# Fitting an antibody to a stress-response barrel protein

A proline, set in a loop between two helices, was the landmark of this site, and side chains from both antibody chains gathered around it. It belonged to our target, a stress-response A/B barrel domain-containing protein from the Terrabacteria group.

The target sequence: MSGVTHVVLVQWNADGDRSAEADSLAREHLTKIEGVLSVQSGASVSTEGKEGDFDWMLVVEFRDRESLAAYLPHPSHEPVGQFIGAGSQHVVVFDIDQS

The starting antibody Fv: VH: QVQLVQSGAEVKKPGASVKVSCKASGYTFTNFDINWMRQAPGQGLEWMGWIDPDDGDTTYADKFQGRVTFTLDTSISTAYMELSRLRSDDTAVYYCARPLWGLRTIAYWGQGTLVTVSS VL: DVVMTQSPLSLPVTLGQPASISCRSSQSLYDDYGYNNLHWYLQKPGQSPQLLIYLANYRRSGVPDRFSGSGSGTDFTLKISRVEAEDVGVYYCMQDYQPPYTFGQGTKLEIK

Co-folded model of the target and the binder:
Amino acid sequence: MSGVTHVVLVQWNADGDRSAEADSLAREHLTKIEGVLSVQSGASVSTEGKEGDFDWMLVVEFRDRESLAAYLPHPSHEPVGQFIGAGSQHVVVFDIDQS
Amino acid sequence: QVQLVQSGAEVKKPGASVKVSCKASGYTFTNFDINWMRQAPGQGLEWMGWIDPDDGDTTYADKFQGRVTFTLDTSISTAYMELSRLRSDDTAVYYCARPLWGLRTIAYWGQGTLVTVSS
Amino acid sequence: DVVMTQSPLSLPVTLGQPASISCRSSQSLYDDYGYNNLHWYLQKPGQSPQLLIYLANYRRSGVPDRFSGSGSGTDFTLKISRVEAEDVGVYYCMQDYQPPYTFGQGTKLEIK
């Protein structure tokens, strides 16, 4: 059984940094989804200065690829997806198998 | 609240062109593709293609290739569809639409723009 | 192109009774991500289409739970457990598995 790591990087738009509310929404809603093993998010603590223009990161660990596939359409994901869609200027998503 | 508001109805003669606008609000315009569909009177829906507002990349259904052009003005969050060399069978309601977040599933539709092509 | 075939094309239903609409695709809509790329729309008289069910069986937020979708691969079904007056309109299935994206012919649901 191969888990999946789902990484989302977000640059907020000119209306402002929304990281604190995004953290709250992700913690509140995404942890309820079957097959989500963990949810982590936050601003960069790197001292290397290599964030590009990204302000906020979300990392979700899944049991397997089927759990990731069910996550995106899940009703509990919708509040987080709508929040990011409304407030972000740029978003990158990167998924890897954990094996 | 996501809204897509389209320009008003048009009456055109065969051989002319029409340009329909679609103004988006309630979200970051560049985060979502804009799809275009049409529906002839009393008939079903037909997908015309999409444009990616982030980089301007387009896909046109083969049927419309060479006659349709999708463009953008990102400064006013507006997409455009131009159809040239109009024929009477281009009479239809034209729709713009946006997908759900993270999916390509079309979910938010404009109100539609009636284009009538007649002599 | 992927051909989407709906049946029936006309569906008169008594209020409060169930309704069922079939959609068949000319090829499998099941992708490498595990999605069935089949969606259901309702177009009420004089309105734009509205999304009801996506990826075969997910119900759009705000859609009543009397609507459900099922199926996989090439055969899909939309069910309404108890038809209400506001359910009148034309139902379309649609695939976005591959361009050109295509719709079924539509099923006109009427109250008899």

Every structure and outcome here came from computation, not measurement. Residues were numbered sequentially along each chain, without an antibody numbering scheme.

That proline was target Pro73. Around it lay heavy Leu103 and light Tyr35, Tyr54, Leu55 and Tyr58. Further along, heavy Thr28 and Asn31 hydrogen-bonded to target Gly85 and Ser88, while heavy Trp101 covered a neighbouring nonpolar patch. At each step, a script made substitutions in the best design so far, the incumbent.

## 1. Heavy N31S and light S61D

Heavy N31S and light S61D were predicted to weaken binding, so the starting design stayed.

Heavy Asn31, in CDR-H1, had hydrogen-bonded to the backbone of target Gly85 and Ser88 and to the Ser88 side chain. Serine may have been too short for that job. Light Ser61, in CDR-L2, had grazed target Glu78, whose negative charge could have repelled an aspartate. The variant could not be placed reliably, so both ideas remained inferences.

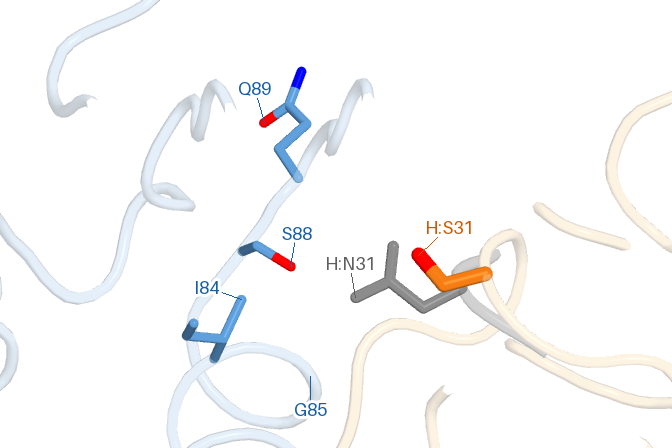
Heavy N31S, with the old side chain in gray, the new in orange, and target Ile84, Gly85, Ser88 and Gln89 in blue. Each close-up shows one of several predicted models, with close polar atoms joined by dashes; the text goes by what most predictions agree on, which may be fewer bonds.

## 2. Heavy F32H and light Y58I

Placed in the incumbent, heavy F32H and light Y58I seemed unfavorable to predicted binding, and were dropped.

Heavy Phe32 had rested on target Gly85, and light Tyr58 on target Pro73. Glycine exposes flat backbone and proline offers a ring, and both suit an aromatic face. A smaller, polar ring and a branched aliphatic chain may have fitted less well, though no trustworthy complex emerged to show it.

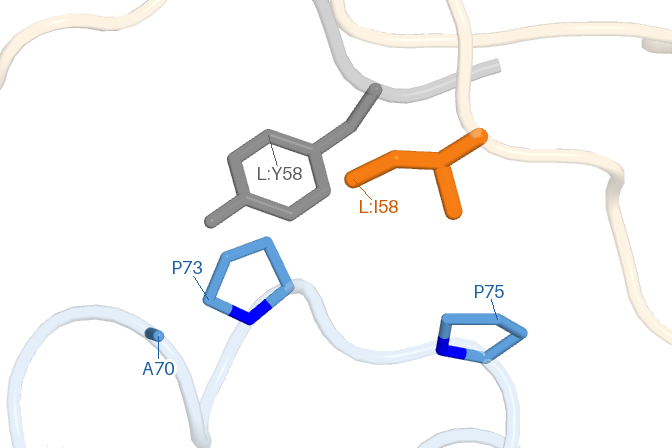
Light Y58I beside target Ala70, Pro73 and Pro75.

## 3. Heavy W101S and light Y35L

According to the prediction, heavy W101S with light Y35L made the binder worse at holding the target. The incumbent stood.

Heavy Trp101, in CDR-H3, had spanned target Gly81, Ile84, Gly85 and Val91, far more surface than serine could cover. Light Tyr35, in CDR-L1, had touched target Ala69 and Pro73 and hydrogen-bonded to the Ala69 backbone. Lost aromatic packing was a plausible cause, but the variant's binding mode was uncertain.

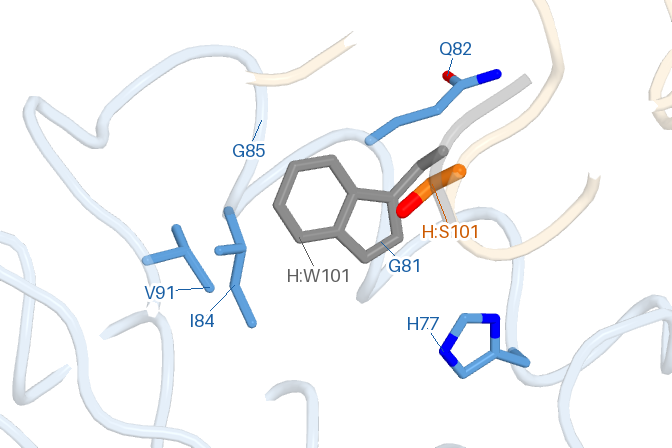
Heavy W101S with target Gly81, Ile84, Gly85 and Val91.

## 4. Heavy T28Y and heavy L103V

For the modelled complex, heavy T28Y with heavy L103V was an affinity-reducing change, and it was discarded.

Heavy Thr28 had hydrogen-bonded to target Asn13 and the backbone of target Gly85 and Ser88. Tyrosine carries its hydroxyl much further out, probably too far for that network. Valine may also have fallen short of target Pro73, which heavy Leu103 had reached. No dependable structure was available to check either idea.

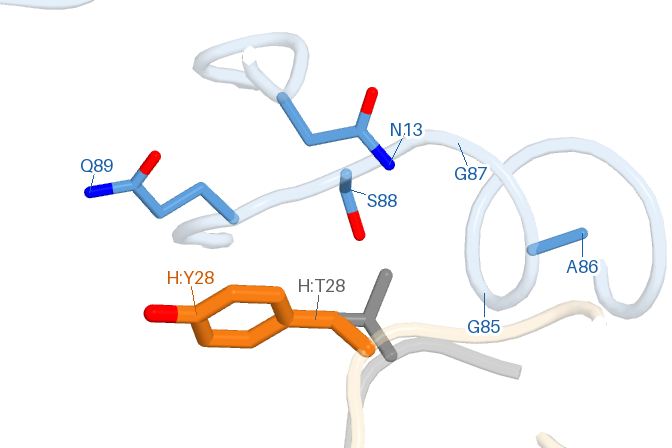
Heavy T28Y near target Asn13, Gly85, Ala86 and Ser88.

## 5. Heavy Y27M and light S61F

Heavy Y27M and light S61F greatly strengthened predicted binding, and this design became the incumbent.

Where light Ser61 had only brushed target Glu78, phenylalanine lay against target His29, Glu78 and Pro79. Heavy Met27 settled onto target Ala86, which the tyrosine had hardly reached. Both apparently buried additional surface, and their contributions could not be separated.

The neighbours adjusted too. Heavy Thr28 moved its backbone hydrogen bond from target Gly85 to Ala86. Heavy Tyr108 switched its hydrogen bond from target Gln82 to Glu78, heavy Arg98 bonded to Gln82 instead, and heavy Trp101 lost target Ile84.

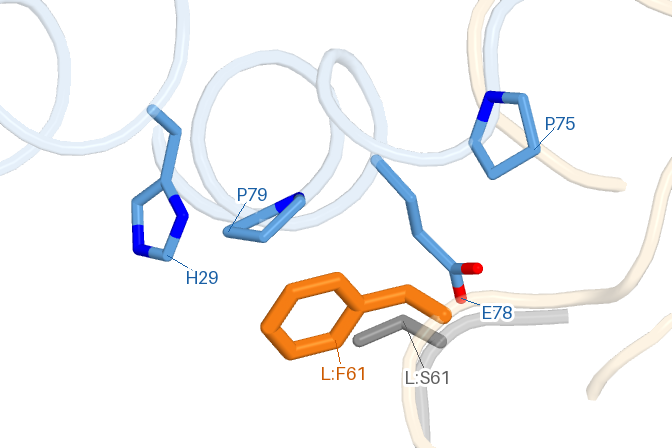
Light S61F with target His29, Pro75, Glu78 and Pro79, the old binder superimposed on the new pose.

## 6. Heavy Y108V and light R59I

In the new incumbent, heavy Y108V and light R59I seemed inconsequential for computed binding, and were not kept.

Valine lost heavy Tyr108's hydrogen bond to target Glu78 and most of its contact with target Gln82. Light position 59 stayed on the fringe of target Pro75. Light Arg60 stopped leaning on target Glu78, but heavy Trp101 regained target Ile84 and heavy Thr28 its backbone bond to target Gly85, perhaps balancing the losses.

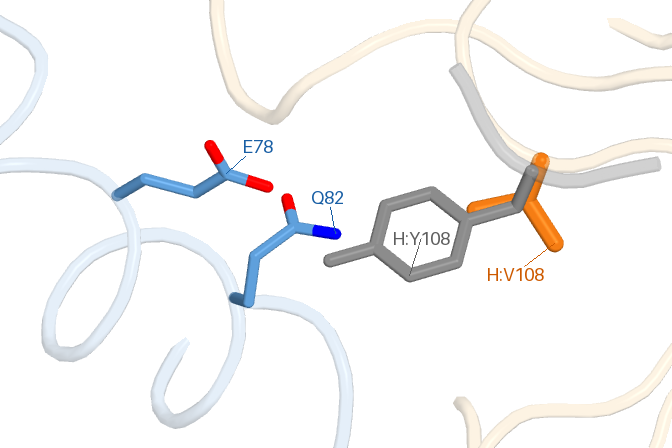
Heavy Y108V beside target Glu78 and Gln82.

## 7. Heavy T28M and heavy F32M

With heavy T28M and heavy F32M, the binder was predicted to hold the target less well, so neither was retained.

Heavy Met28 touched target Ser88 and Gln89 and made a backbone bond to Gly85, but lacked threonine's hydroxyl and its bond to target Asn13. Heavy Met32 found no lasting contact where the ring had covered target Gly85. Heavy Asn31 also let go of target Ser88, and heavy Met27 of target Ala86, suggesting that CDR-H1 had loosened as a whole.

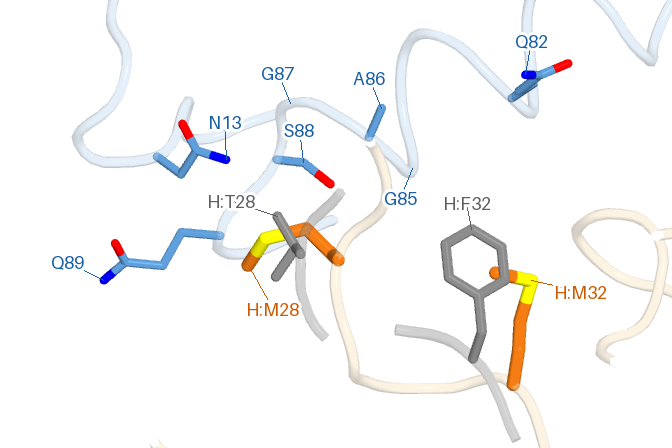
Heavy T28M and F32M with target Asn13, Gly85, Ala86, Ser88 and Gln89.

## 8. Heavy F32R and light R60G

The variant carrying heavy F32R and light R60G had sharply reduced predicted affinity and was set aside.

Light Arg60, in CDR-L2, had formed a salt bridge with target Glu78, which glycine could not supply. Heavy Arg32 failed to take over the contact with target Gly85. The binder shifted, and heavy Thr28 exchanged bonds to target Asn13 and Ala86 for bonds to Gly85. Losing a support on each chain at once may explain the size of the drop.

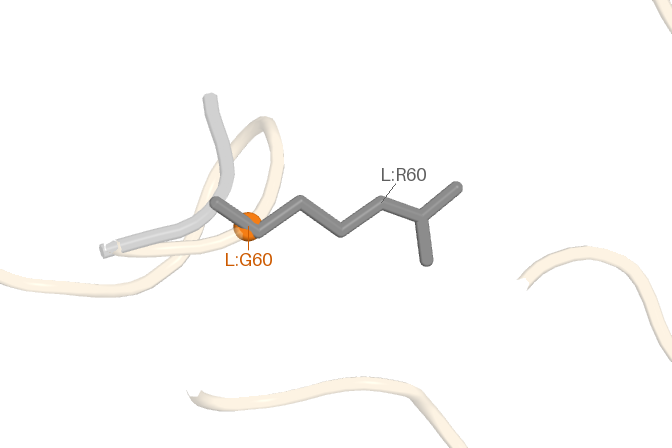
Light R60G, the old binder superimposed on the new pose, with no target residue near enough to draw.

## 9. Heavy M27Y and light Y58R

Heavy M27Y and light Y58R were computed to weaken binding severely, leaving the incumbent in place.

The first undid the methionine that had rested on target Ala86. The second replaced a ring, by then against target His74 and Pro75, with a flexible, charged chain. No reliable placement emerged. Since the starting design had docked with heavy Tyr27, suspicion leaned toward the arginine, without proof.

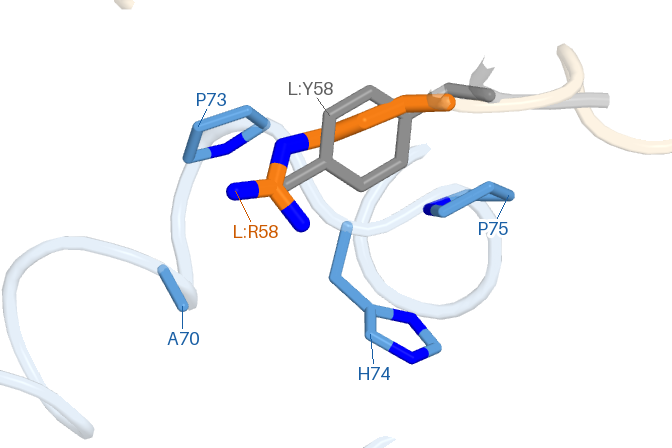
Light Y58R with target Ala70, Pro73, His74 and Pro75.

## 10. Heavy T28Y and heavy Y108N

Heavy T28Y with heavy Y108N appeared highly unfavorable to modelled binding, and the pair was rejected.

Heavy Tyr28 lay against target Asn13, Ser88 and Gln89, but threonine's hydrogen-bond network gave way to a backbone link with target Gly85. Heavy Met27 left target Ala86. Heavy Asn108 lost the bond to target Glu78 and scarcely met Gln82. Because valine had been tolerated there, heavy position 28 was the likelier cause.

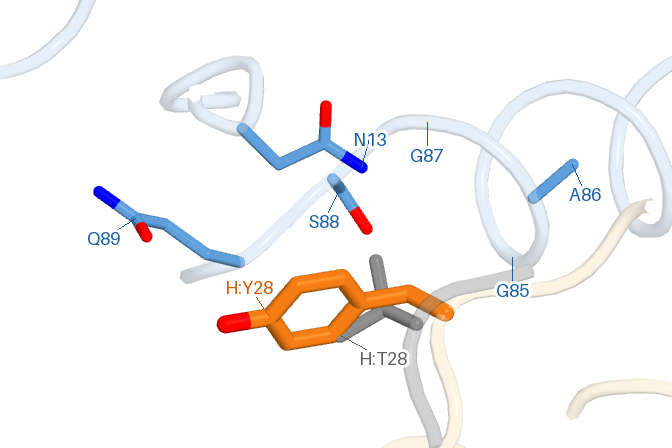
Heavy T28Y with target Asn13, Gly85, Ser88 and Gln89.

## 11. Heavy G26D and heavy Y108T

According to the prediction, heavy G26D and heavy Y108T left the binder about as good at holding the target as before. The incumbent remained.

Heavy position 26 only skimmed target Ala86 with either residue. Heavy Thr108 made no steady contact, and heavy Arg98 lost its bond to target Gln82, while heavy Asn31 drew closer to target Gly85. Once again, heavy Tyr108 looked dispensable despite its hydrogen bond.

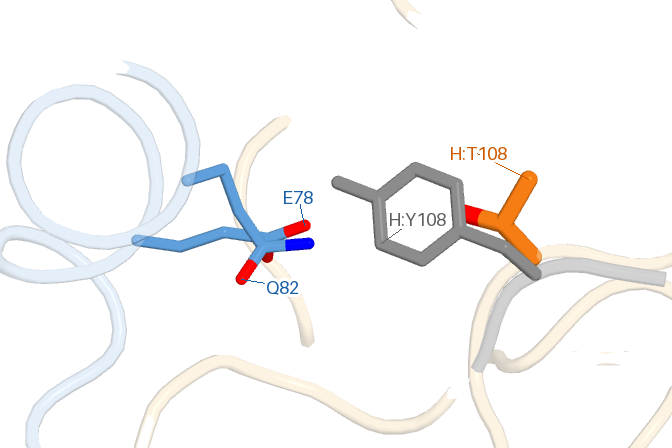
Heavy Y108T beside target Glu78 and Gln82.

## 12. Heavy G26S and light Y35F

In the computed complex, heavy G26S with light Y35F was an affinity-enhancing change, and both were carried forward.

Light Phe35 kept its ring on target Pro73 but gave up the hydrogen bond to the target Ala69 backbone. Heavy Ser26 remained at the edge of target Ala86. Elsewhere, heavy Val2 reached target Gln82, and light Phe61 eased off target Glu78. These contacts did not clearly explain the gain.

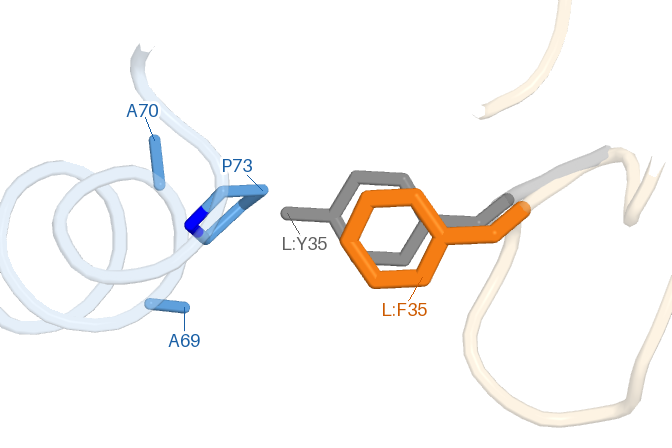
Light Y35F with target Ala69, Ala70 and Pro73.

## 13. Light Y54H and light R59S

Light Y54H and light R59S strengthened predicted binding, giving a new incumbent.

At light position 54, in the framework, histidine preserved both the contact with target Pro73 and the hydrogen bond to its backbone. Light Ser59 was peripheral, as the arginine had been. Meanwhile, light Leu55 gained target Pro73, heavy Leu103 gained target Leu72, and heavy Trp101 regained target Ile84. Light Tyr58 left target His74 and Pro75, and heavy Val2 left target Gln82. The smaller side chains may have let their neighbours seat more closely.

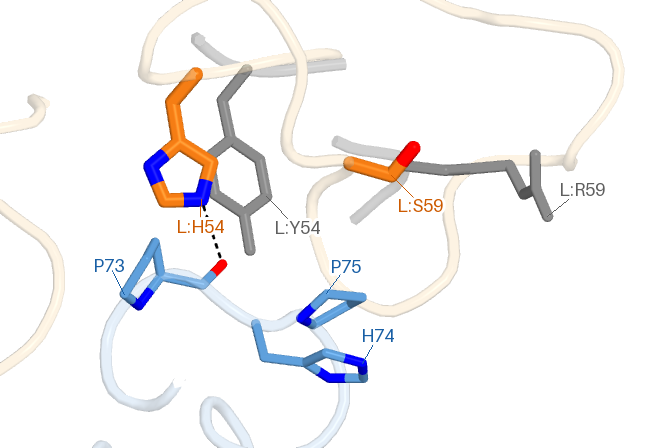
Light Y54H and R59S with target Pro73, His74 and Pro75.

## 14. Heavy M27Q and light Y58N

Added to this incumbent, heavy M27Q and light Y58N seemed unfavorable to predicted binding and went no further.

Heavy Gln27 met target Asp15 instead of Ala86. Light Asn58 kept target Pro73 but lost Ala70, which the tyrosine had also covered. Heavy Thr28 lost its backbone bond to target Ala86, and heavy Trp101 and Leu103 each shed some packing. The polar amides probably suited these small nonpolar surfaces poorly.

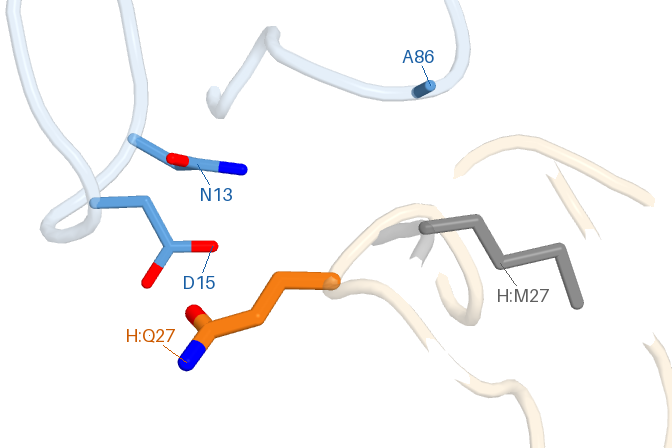
Heavy M27Q with target Asn13, Asp15 and Ala86.

## 15. Heavy F32Y and heavy P99G

Heavy F32Y and heavy P99G were expected to make the binder worse at holding the target, so the incumbent stayed.

Heavy Tyr32 still covered target Gly85, and heavy Gly99 lost only a glancing touch on target Gln82. The contacts explained little. Glycine might have made CDR-H3 floppier, or the added hydroxyl might have been awkward to bury.

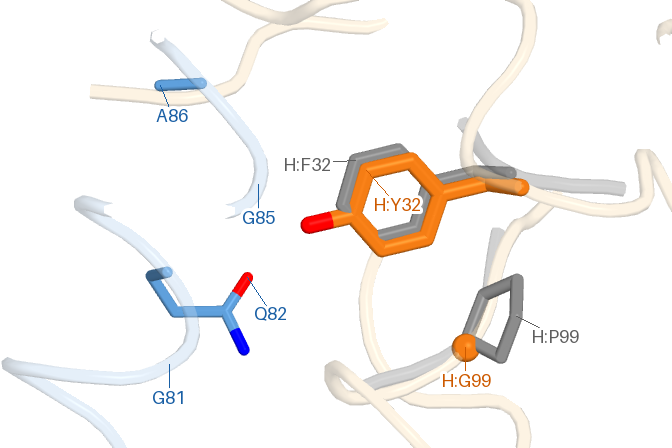
Heavy F32Y and P99G with target Gly81, Gln82, Gly85 and Ala86.

## 16. Heavy F32L and light Y58W

Heavy F32L with light Y58W was modelled as a strongly affinity-reducing change, and was not adopted.

Heavy Leu32 lost hold of target Gly85. Light Trp58 touched more than tyrosine had, adding target His74 to Ala70 and Pro73. Heavy Thr28 lost its backbone bond to target Ala86 and heavy Arg98 its bond to target Gln82, although heavy Val2 and Tyr108 gained contacts there. The missing phenylalanine ring plausibly mattered, but tryptophan's bulk could have contributed too.

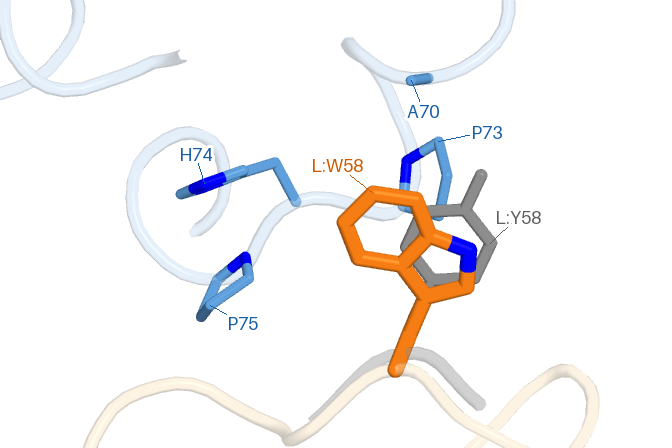
Light Y58W with target Ala70, Pro73, His74 and Pro75.

## What the predictions favored

The best design was the one from step 13, with a confidently modelled interface and far better predicted binding than the start. It carried heavy G26S and Y27M, and light Y35F, Y54H, R59S and S61F.

Its sequence: VH: QVQLVQSGAEVKKPGASVKVSCKASSMTFTNFDINWMRQAPGQGLEWMGWIDPDDGDTTYADKFQGRVTFTLDTSISTAYMELSRLRSDDTAVYYCARPLWGLRTIAYWGQGTLVTVSS VL: DVVMTQSPLSLPVTLGQPASISCRSSQSLYDDYGFNNLHWYLQKPGQSPQLLIHLANYSRFGVPDRFSGSGSGTDFTLKISRVEAEDVGVYYCMQDYQPPYTFGQGTKLEIK

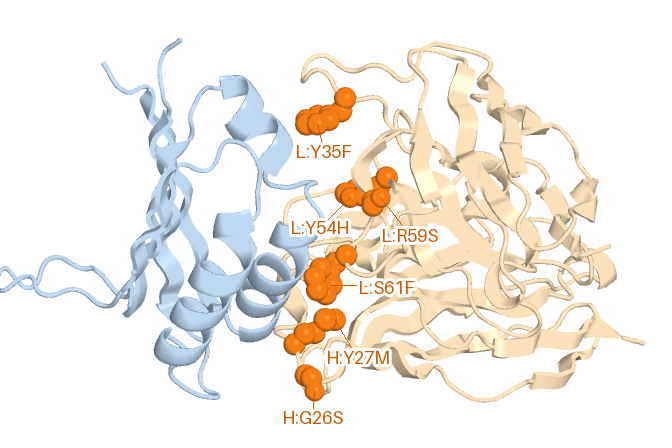
The whole final complex, target in pale blue and binder in pale orange, with side chains that differ from the start as orange spheres.

So what did this target want? Substitutions always came in pairs, so each preference was an inference. Around target Pro73, the predictions favored rings and nonpolar chains: light Phe35, Leu55 and Tyr58 and heavy Leu103, with light His54 bonding to the proline's backbone. Near target Glu78, they favored the positive charge of light Arg60, and beside it light Phe61 reaching target His29 and Pro79.

From target Gly81 to Ser88, they favored the flat faces of heavy Trp101 and Phe32 over the glycines, heavy Met27 on target Ala86, and the short hydrogen-bonding side chains of heavy Thr28 and Asn31. Heavy positions 26 and 108 and light position 59 allowed more freedom.

The predictions argued against enlarging heavy Thr28, shrinking heavy Trp101 or removing the light Arg60 salt bridge. They also disfavored every variant that replaced heavy Phe32 or light Tyr58, even with another aromatic ring.